# Side-chain swaps in a minibinder against phospholipid N-methyltransferase

The target is phospholipid N-methyltransferase from Cytophagales.

Target sequence: MGNKGTLLKELYTNISTTGAVTFSSKPLVDKMLSYAEFKGAKTIVELGGGDGSITTGIIERMDQDAVLFVFEVNKYFCDVLEKVYPQDNIKIINDSAANLDKYLDGGKADLIFSSLPFSLIDKPTRKEICEKSRDHLLTEGKFIQICYSYLLKYQFKNYFHKIDTHFTLKNFPPAFIMVCD

Starting binder sequence: MKKFKREALKRFEKMQELQFEIYAKYTKAVFDGDEEKAEKYGKALLQIVADIFEFDRDVEAVVEANQ

Modelled complex:
Amino acid sequence: MGNKGTLLKELYTNISTTGAVTFSSKPLVDKMLSYAEFKGAKTIVELGGGDGSITTGIIERMDQDAVLFVFEVNKYFCDVLEKVYPQDNIKIINDSAANLDKYLDGGKADLIFSSLPFSLIDKPTRKEICEKSRDHLLTEGKFIQICYSYLLKYQFKNYFHKIDTHFTLKNFPPAFIMVCD
Amino acid sequence: MKKFKREALKRFEKMQELQFEIYAKYTKAVFDGDEEKAEKYGKALLQIVADIFEFDRDVEAVVEANQ
């Protein structure tokens, strides 16, 4: 396989296969989180913890009496996050985002942040995650997704009333940010 | 309306393919430290995204006018 073909395949594979923003620059995280109101938010959910780049940004902004639930299926990422954030109000959950309701004890979230690679998640699981997110978001809450496909907006239209889509180049990697409510 | 929505989706898919191609070139230029190519492909990336947003507005206007 030639150098040109290998490089393009690696770039495409990293975007498509990881799907998750496992590496997000601080400016990209700051931009994503700028769309959320953290003051007064008591329950915050993160779908896809990854390397903790977004997790760190959330923790820096959340009120001291707020609780953060981080859903991550990769046990290694969970183990690292638990070591870095041992605080009682930061709950690292090695489980599918489709089970988020089981951990909220009948409550709802003020904010849900997601870096999940929905294009890589099977359709039944995608549907369940979106339905659970919609059903467990407070009326004035926001679901905020970082992603690389504009077409994800049309999947989210089945679950959320309003979707504000933003794109930024100044942050690496370039991304869409969809603010849903 | 069914035919219109199907053709719009096909066009969105073509625009997304172009966006991914430019995205790959942009990210490679940034990684390589090639400032001239990064500026060129960055402008192209912003343009295709602007074209996608504009087309989406046009599609939504047609859909609303036919409700």

All structures and changes in binding described here are computed predictions, unconfirmed by measurement.

## Gln16 to Leu and Glu60 to Trp

In the binder's first helix, Gln16 hydrogen-bonds to target Ser149 and touches Leu151. In its second, Glu60 forms salt bridges with target Lys153 and Lys157. Swapping them for Leu and Trp is predicted to impair binding severely, so the starting sequence remains the working design. No reliable pose emerges, possibly because neither replacement can maintain the polar links.

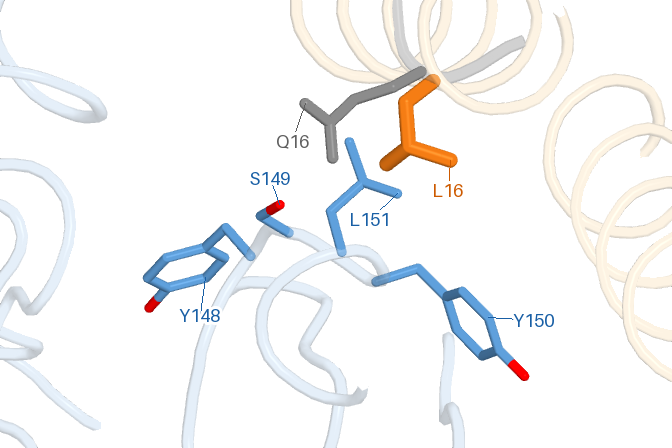
Gln16 to Leu, overlaid on the earlier pose, with the old side chain gray, the new one orange and target Tyr148, Ser149, Tyr150 and Leu151 blue. These views use one predicted model apiece and draw its polar contacts as dashes; a bond that most other predictions lack is treated as absent in the text.

## Phe12 to Leu

Binder Phe12, in the first helix, rests against target Tyr150, Leu151 and Tyr154. Leu here is predicted to be strongly beneficial and enters the working design. It keeps the contacts with Leu151 and Tyr154, while binder Glu13 reaches Leu151 and binder Gln16 gains hydrogen bonds to the backbone of Tyr150 and Leu151. The smaller side chain probably lets the helix settle closer.

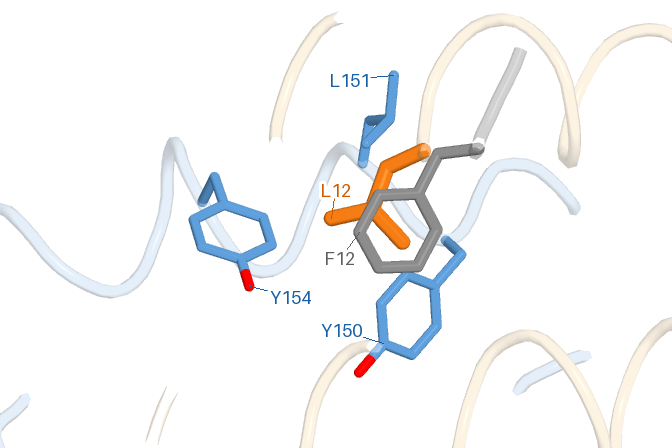
Phe12 to Leu beside target Tyr150, Leu151 and Tyr154.

## Val49 to Ile and Phe53 to Asn

On the binder's second helix, Val49 and Phe53 both contact target Phe167 and Phe176, and Phe53 also meets Tyr150 and Thr165. The paired swap is predicted to be highly deleterious and is dropped. The variant cannot be placed with confidence. Polar Asn may suit this aromatic patch poorly, though Ile could contribute.

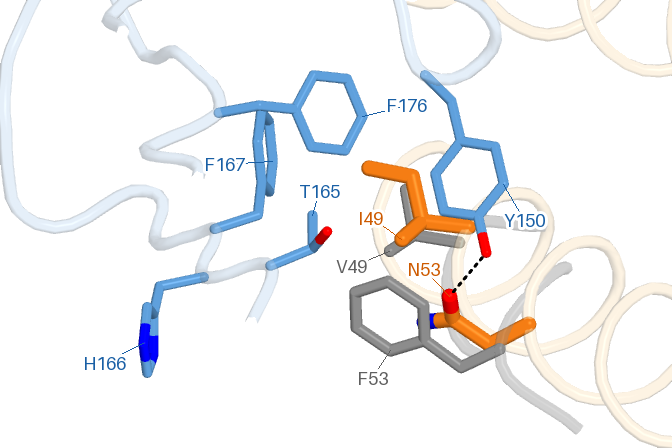
Val49 to Ile and Phe53 to Asn near target Tyr150, Thr165, Phe167 and Phe176.

## Leu9 to Tyr

Leu9, early in the binder's first helix, only grazes target Leu151. The swap to Tyr is predicted to be neutral, leaving the working design unchanged. The ring lies against target Leu151 and Tyr154, but this added contact brings no evident advantage.

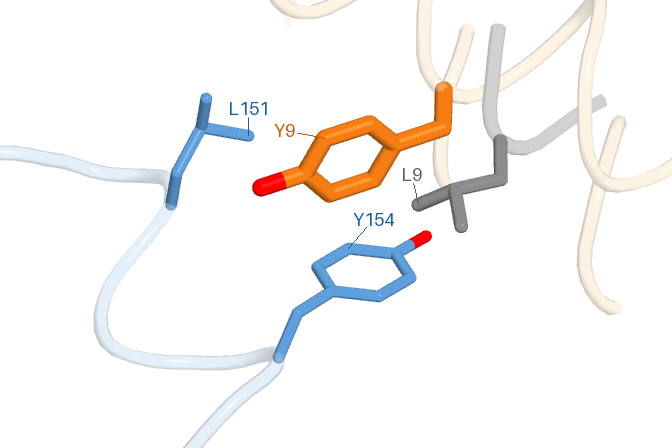
Leu9 to Tyr beside target Leu151 and Tyr154.

## Leu9 to Tyr and Gln16 to Asp

This round combines the same Leu9 swap with Asp in place of binder Gln16, which hydrogen-bonds to target Ser149 and the backbone of Tyr150 and Leu151. The pair is predicted to improve binding, and both swaps are carried forward. Asp16 keeps the bonds to Ser149 and Tyr150 and adds a salt bridge with target Lys4. Since Tyr9 alone makes little difference, the gain probably comes from the negative charge of Asp16, perhaps aided by the ring's packing.

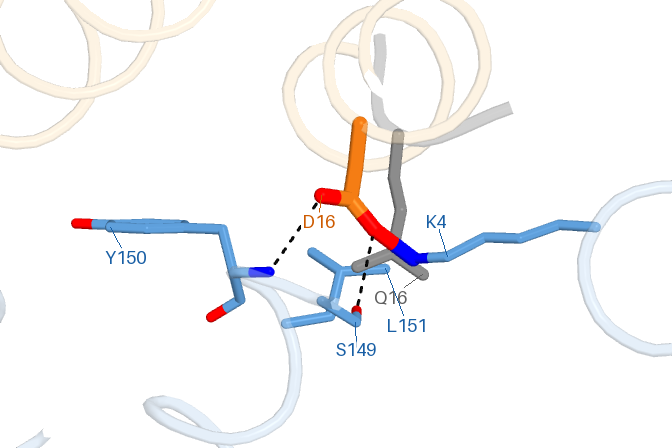
Gln16 to Asp with target Lys4, Ser149, Tyr150 and Leu151.

## Glu13 to Gly and Asp56 to Tyr

Binder Glu13 leans on target Leu151. Asp56, in the binder's second helix, hydrogen-bonds to target Tyr150 and Tyr154 and pairs with Lys153. A large impairment of binding is predicted for these swaps, and neither is kept. No dependable pose is found. Gly may destabilize the helix, and bulky, uncharged Tyr may disrupt the polar network.

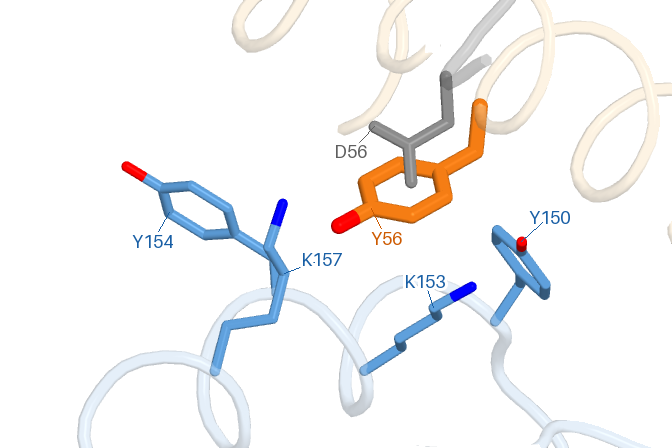
Asp56 to Tyr among target Tyr150, Lys153, Tyr154 and Lys157.

## Tyr9 to Phe and Gly42 to Asn

Binder Tyr9 contacts target Leu151 and Tyr154, while Gly42 in the second helix brushes target Leu169. Together the swaps are predicted to be deleterious and are set aside. Phe9 retains the ring contacts, Asn42 finds no stable partner, and binder Gln19 loses its hydrogen bond to the backbone of target Tyr148. A small shift in seating may be responsible, caused by either swap.

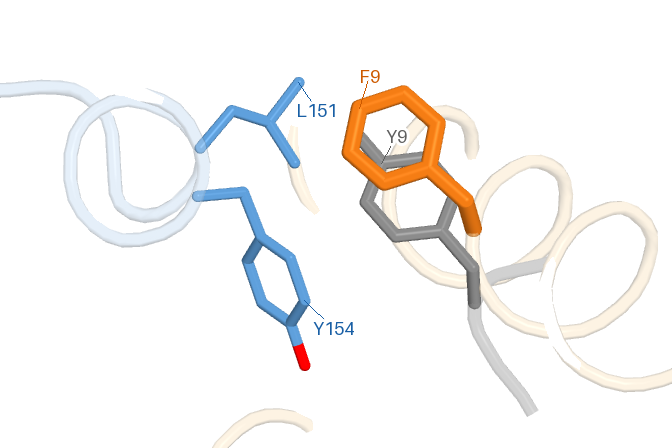
Tyr9 to Phe against target Leu151 and Tyr154.

## Glu13 to Asp and Gln19 to Arg

In the binder's first helix, Glu13 touches target Leu151, and Gln19 bonds to the backbone of target Tyr148 while resting on Phe176. This combination is predicted to impair binding greatly, so the working design stands. Both new residues preserve those contacts, although binder Tyr9 loses Leu151. The contacts do not explain so large an effect.

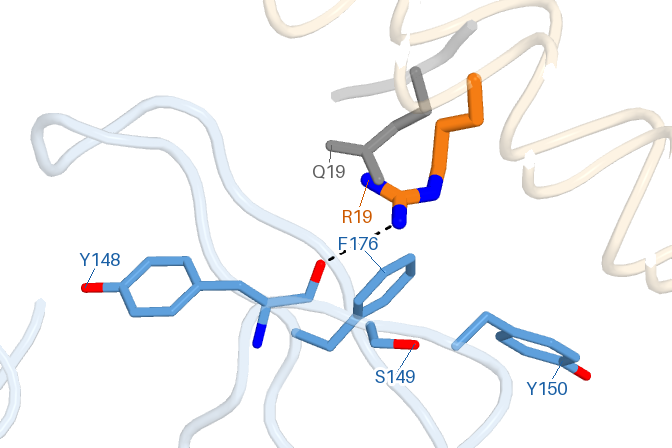
Gln19 to Arg near target Tyr148, Ser149, Tyr150 and Phe176.

## Asp16 to Lys

Binder Asp16 pairs with target Lys4 and hydrogen-bonds to Ser149 and the Tyr150 backbone. Reversing its charge is predicted to be strongly deleterious, and Asp stays. The complex has no trustworthy arrangement. Unlike Asp or Gln, the Lys side chain cannot accept hydrogen bonds, which may explain the loss, along with repulsion from target Lys4.

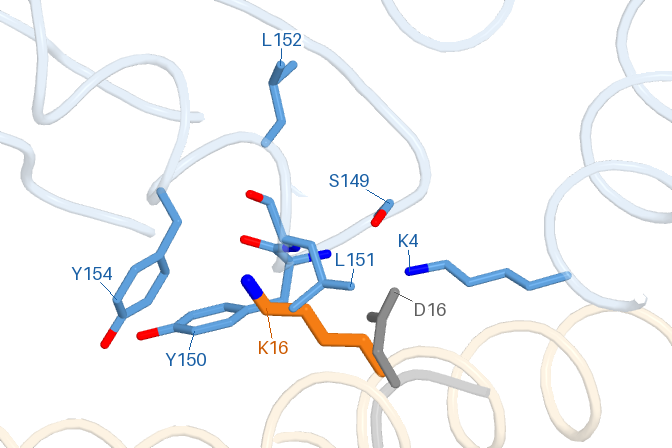
Asp16 to Lys, overlaid on the earlier pose, near target Lys4, Ser149, Tyr150 and Leu151.

## Tyr23 to Glu and Ile52 to Val

Tyr23, in the binder's first helix, contacts target Leu11, Tyr148 and Pro174 and bonds to the Pro174 backbone. Ile52, in the second, meets target Tyr150. The swaps are predicted to impair binding and are not retained. Val52 still reaches Tyr150, but Glu23 only skims the target and binder Glu13 loses Leu151. Reduced packing or a charge beside nonpolar residues could account for the decline.

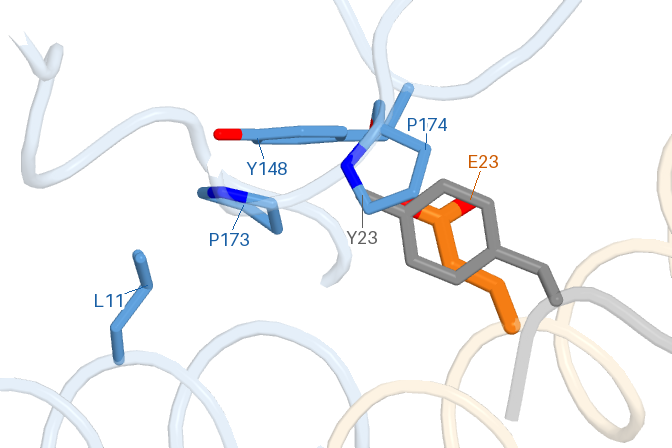
Tyr23 to Glu with target Leu11, Tyr148, Pro173 and Pro174.

## Tyr9 to Leu and Asp56 to Glu

Binder Tyr9 covers target Leu151 and Tyr154, and Asp56 links target Tyr150, Lys153 and Tyr154. Restoring Leu while lengthening the acid is predicted to be highly deleterious, and both swaps are discarded. Leu9 makes little contact, whereas Glu56 keeps the hydrogen bonds and bridges to both Lys153 and Lys157. The lost ring may matter, or the longer acid may make its bonds under strain.

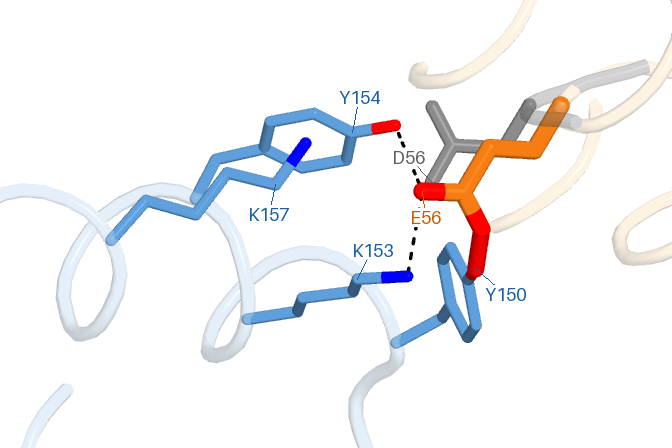
Asp56 to Glu among target Tyr150, Lys153, Tyr154 and Lys157.

## Tyr9 to Leu and Val49 to Ile

Here the same reversal at Tyr9 accompanies an enlargement of binder Val49, which sits on target Phe167 and Phe176. The result is predicted to be deleterious, and the working design holds. Ile49 keeps both partners, Leu9 scarcely reaches Leu151, and binder Gln19 loses Phe176. The penalty is milder than in the preceding round, suggesting that Glu56 carries a cost of its own.

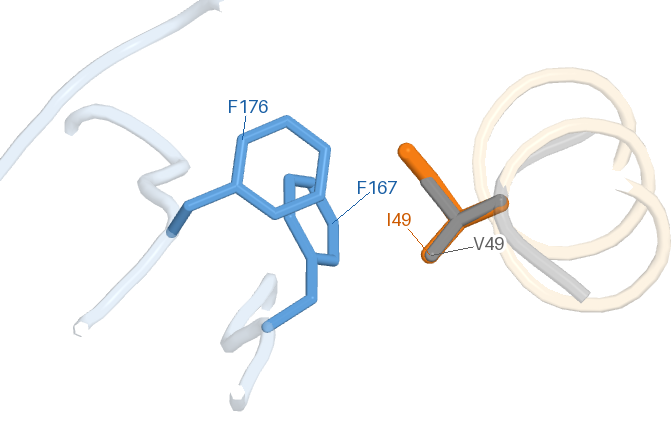
Val49 to Ile against target Phe167 and Phe176.

## Asp16 to Thr and Gln19 to Ile

Binder Asp16 and Gln19 hydrogen-bond to the target backbone at Tyr150 and Tyr148, respectively. Replacing both is predicted to impair binding sharply, so neither swap survives. No convincing pose results. These branched residues probably cannot reproduce the bonds to the target loop, and Thr also lacks the negative charge.

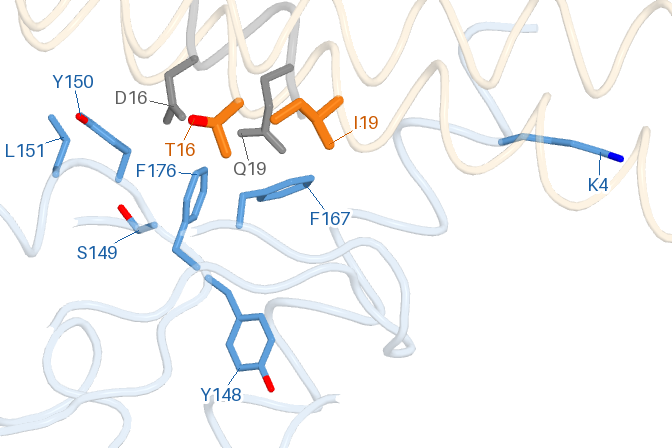
Asp16 to Thr and Gln19 to Ile near target Lys4, Tyr148, Ser149, Tyr150 and Phe176.

## Tyr26 to Gln and Glu60 to Ile

Tyr26, late in the binder's first helix, nestles against target Leu169, Phe172 and Pro174, while Glu60 pairs with target Lys153 and Lys157. The predicted effect is strongly deleterious, and the variant is dropped. Gln26 hardly engages the loop, and Ile60 trades the salt bridges for contact with target Tyr154. Binder Tyr23 also loses its bond to Pro174. Lost ring packing and lost charge pairing are both plausible causes.

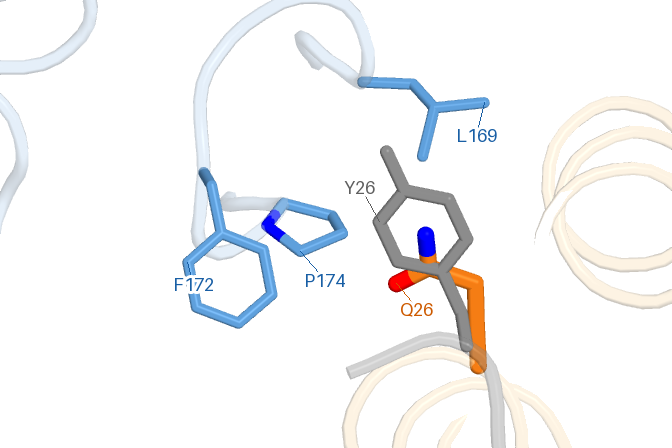
Tyr26 to Gln beside target Leu169, Phe172 and Pro174.

## Tyr23 to Ser and Phe53 to Met

Binder Tyr23 spans target Leu11, Tyr148 and Pro174, and binder Phe53 contacts target Tyr150, Thr165, Phe167 and Phe176. These swaps are predicted to be beneficial, and both join the working design. Ser23 makes only glancing contact, Met53 lies on target Thr165, His166 and Phe176, and binder Leu45 gains target Leu169. Flexible Met may fit the strands better, or small, uncharged Ser may relieve crowding, but the round does not separate them.

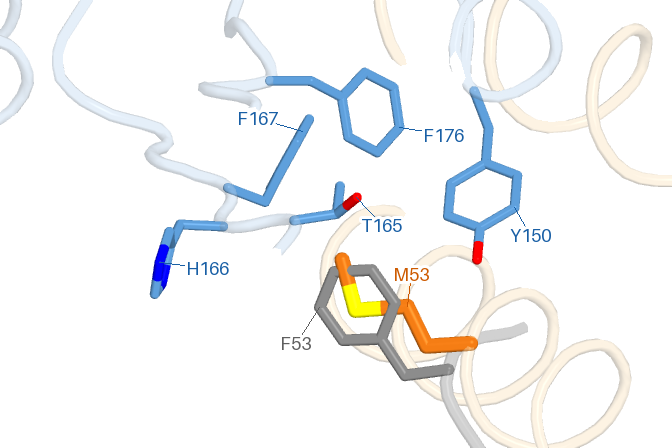
Phe53 to Met with target Tyr150, Thr165, His166, Phe167 and Phe176.

## Leu46 to Tyr and Asp56 to Trp

In the binder's second helix, Leu46 touches target Phe167 and Leu169, and Asp56 bonds to target Tyr150, Lys153 and Tyr154. Introducing the aromatic residues is predicted to impair binding severely, and neither is adopted. Both rings contact the target, but the polar bonds at position 56 vanish, as does the bridge from binder Glu60 to Lys153. Packing seems unable to replace these interactions, although Tyr46 may add to the cost.

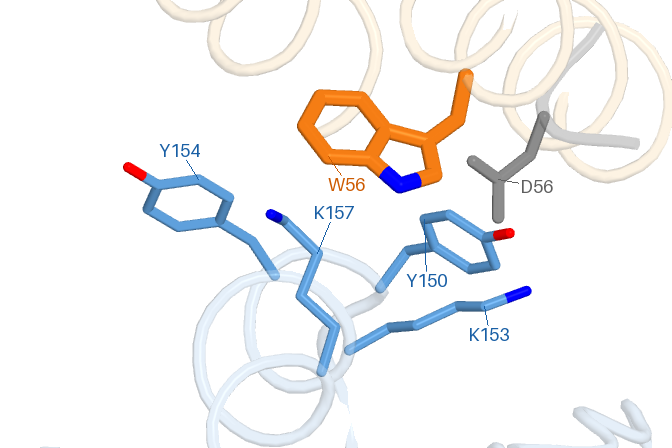
Asp56 to Trp among target Tyr150, Lys153, Tyr154 and Lys157.

## Asp56 to Met

This round changes only binder Asp56, the partner of target Tyr150, Lys153 and Tyr154. Met is predicted to be highly deleterious, so Asp remains. Met touches both tyrosines without hydrogen-bonding to them and loses the salt bridge. A new bond from binder Glu60 to Tyr154 appears not to compensate, which points to a need for the carboxylate at position 56.

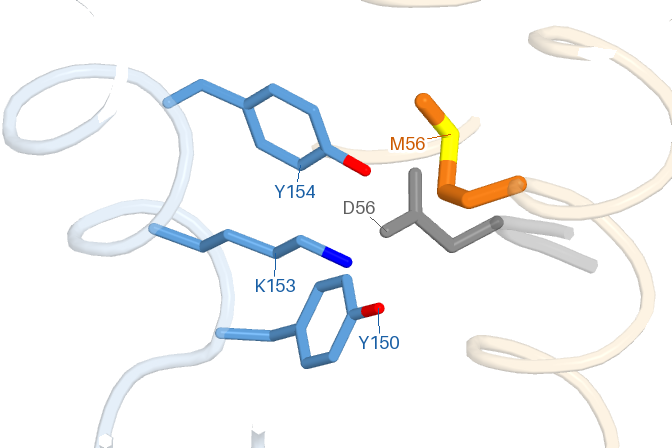
Asp56 to Met beside target Tyr150, Lys153 and Tyr154.

## The resulting design and the target's preferences

The best design overall carries Leu9 to Tyr, Phe12 to Leu, Gln16 to Asp, Tyr23 to Ser and Phe53 to Met. Its interface is modelled with confidence, and it is predicted to bind far better than the starting sequence.

Final binder sequence: MKKFKREAYKRLEKMDELQFEISAKYTKAVFDGDEEKAEKYGKALLQIVADIMEFDRDVEAVVEANQ

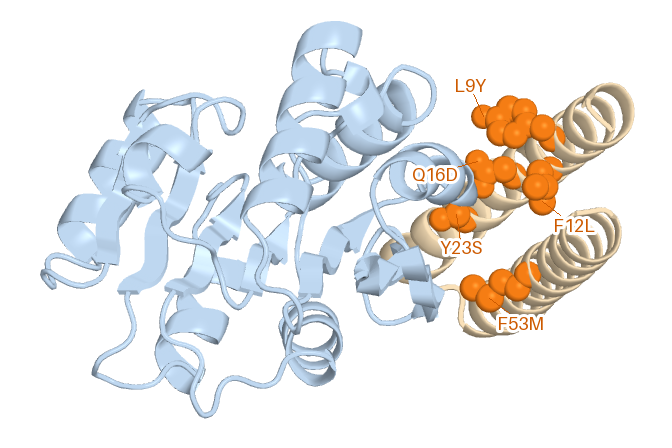
The whole final complex, with the target pale blue, the binder pale orange and side chains that differ from the start as orange spheres.

The predictions favor a hydrophobic face bordered by closely fitted polar groups. Binder Leu45, Leu46, Val49 and Met53 cover the target surface around Phe167 and Phe176, while Tyr26, Thr27, Val30 and Phe31 meet the target loop spanning Leu169 to Pro174. Near target Tyr154, binder position 12 does better with Leu than Phe, and Tyr9 is accommodated without a demonstrated benefit of its own. Ser23 and Met53 are supported only as a pair.

Among the binder's polar positions, the predictions most clearly favor Asp16, accepting hydrogen bonds from target Ser149 and the Tyr150 backbone, and Asp56, linking target Tyr150, Lys153 and Tyr154. The bridge from Asp16 to target Lys4 is absent from the final model, so its hydrogen bonds are the steadier feature. Paired swaps also suggest keeping binder Gln19 for the Tyr148 backbone and Glu60 for Lys153 and Lys157. The changes to avoid are a positive charge at position 16, longer or nonpolar residues at 56, and probably a small polar residue at 53.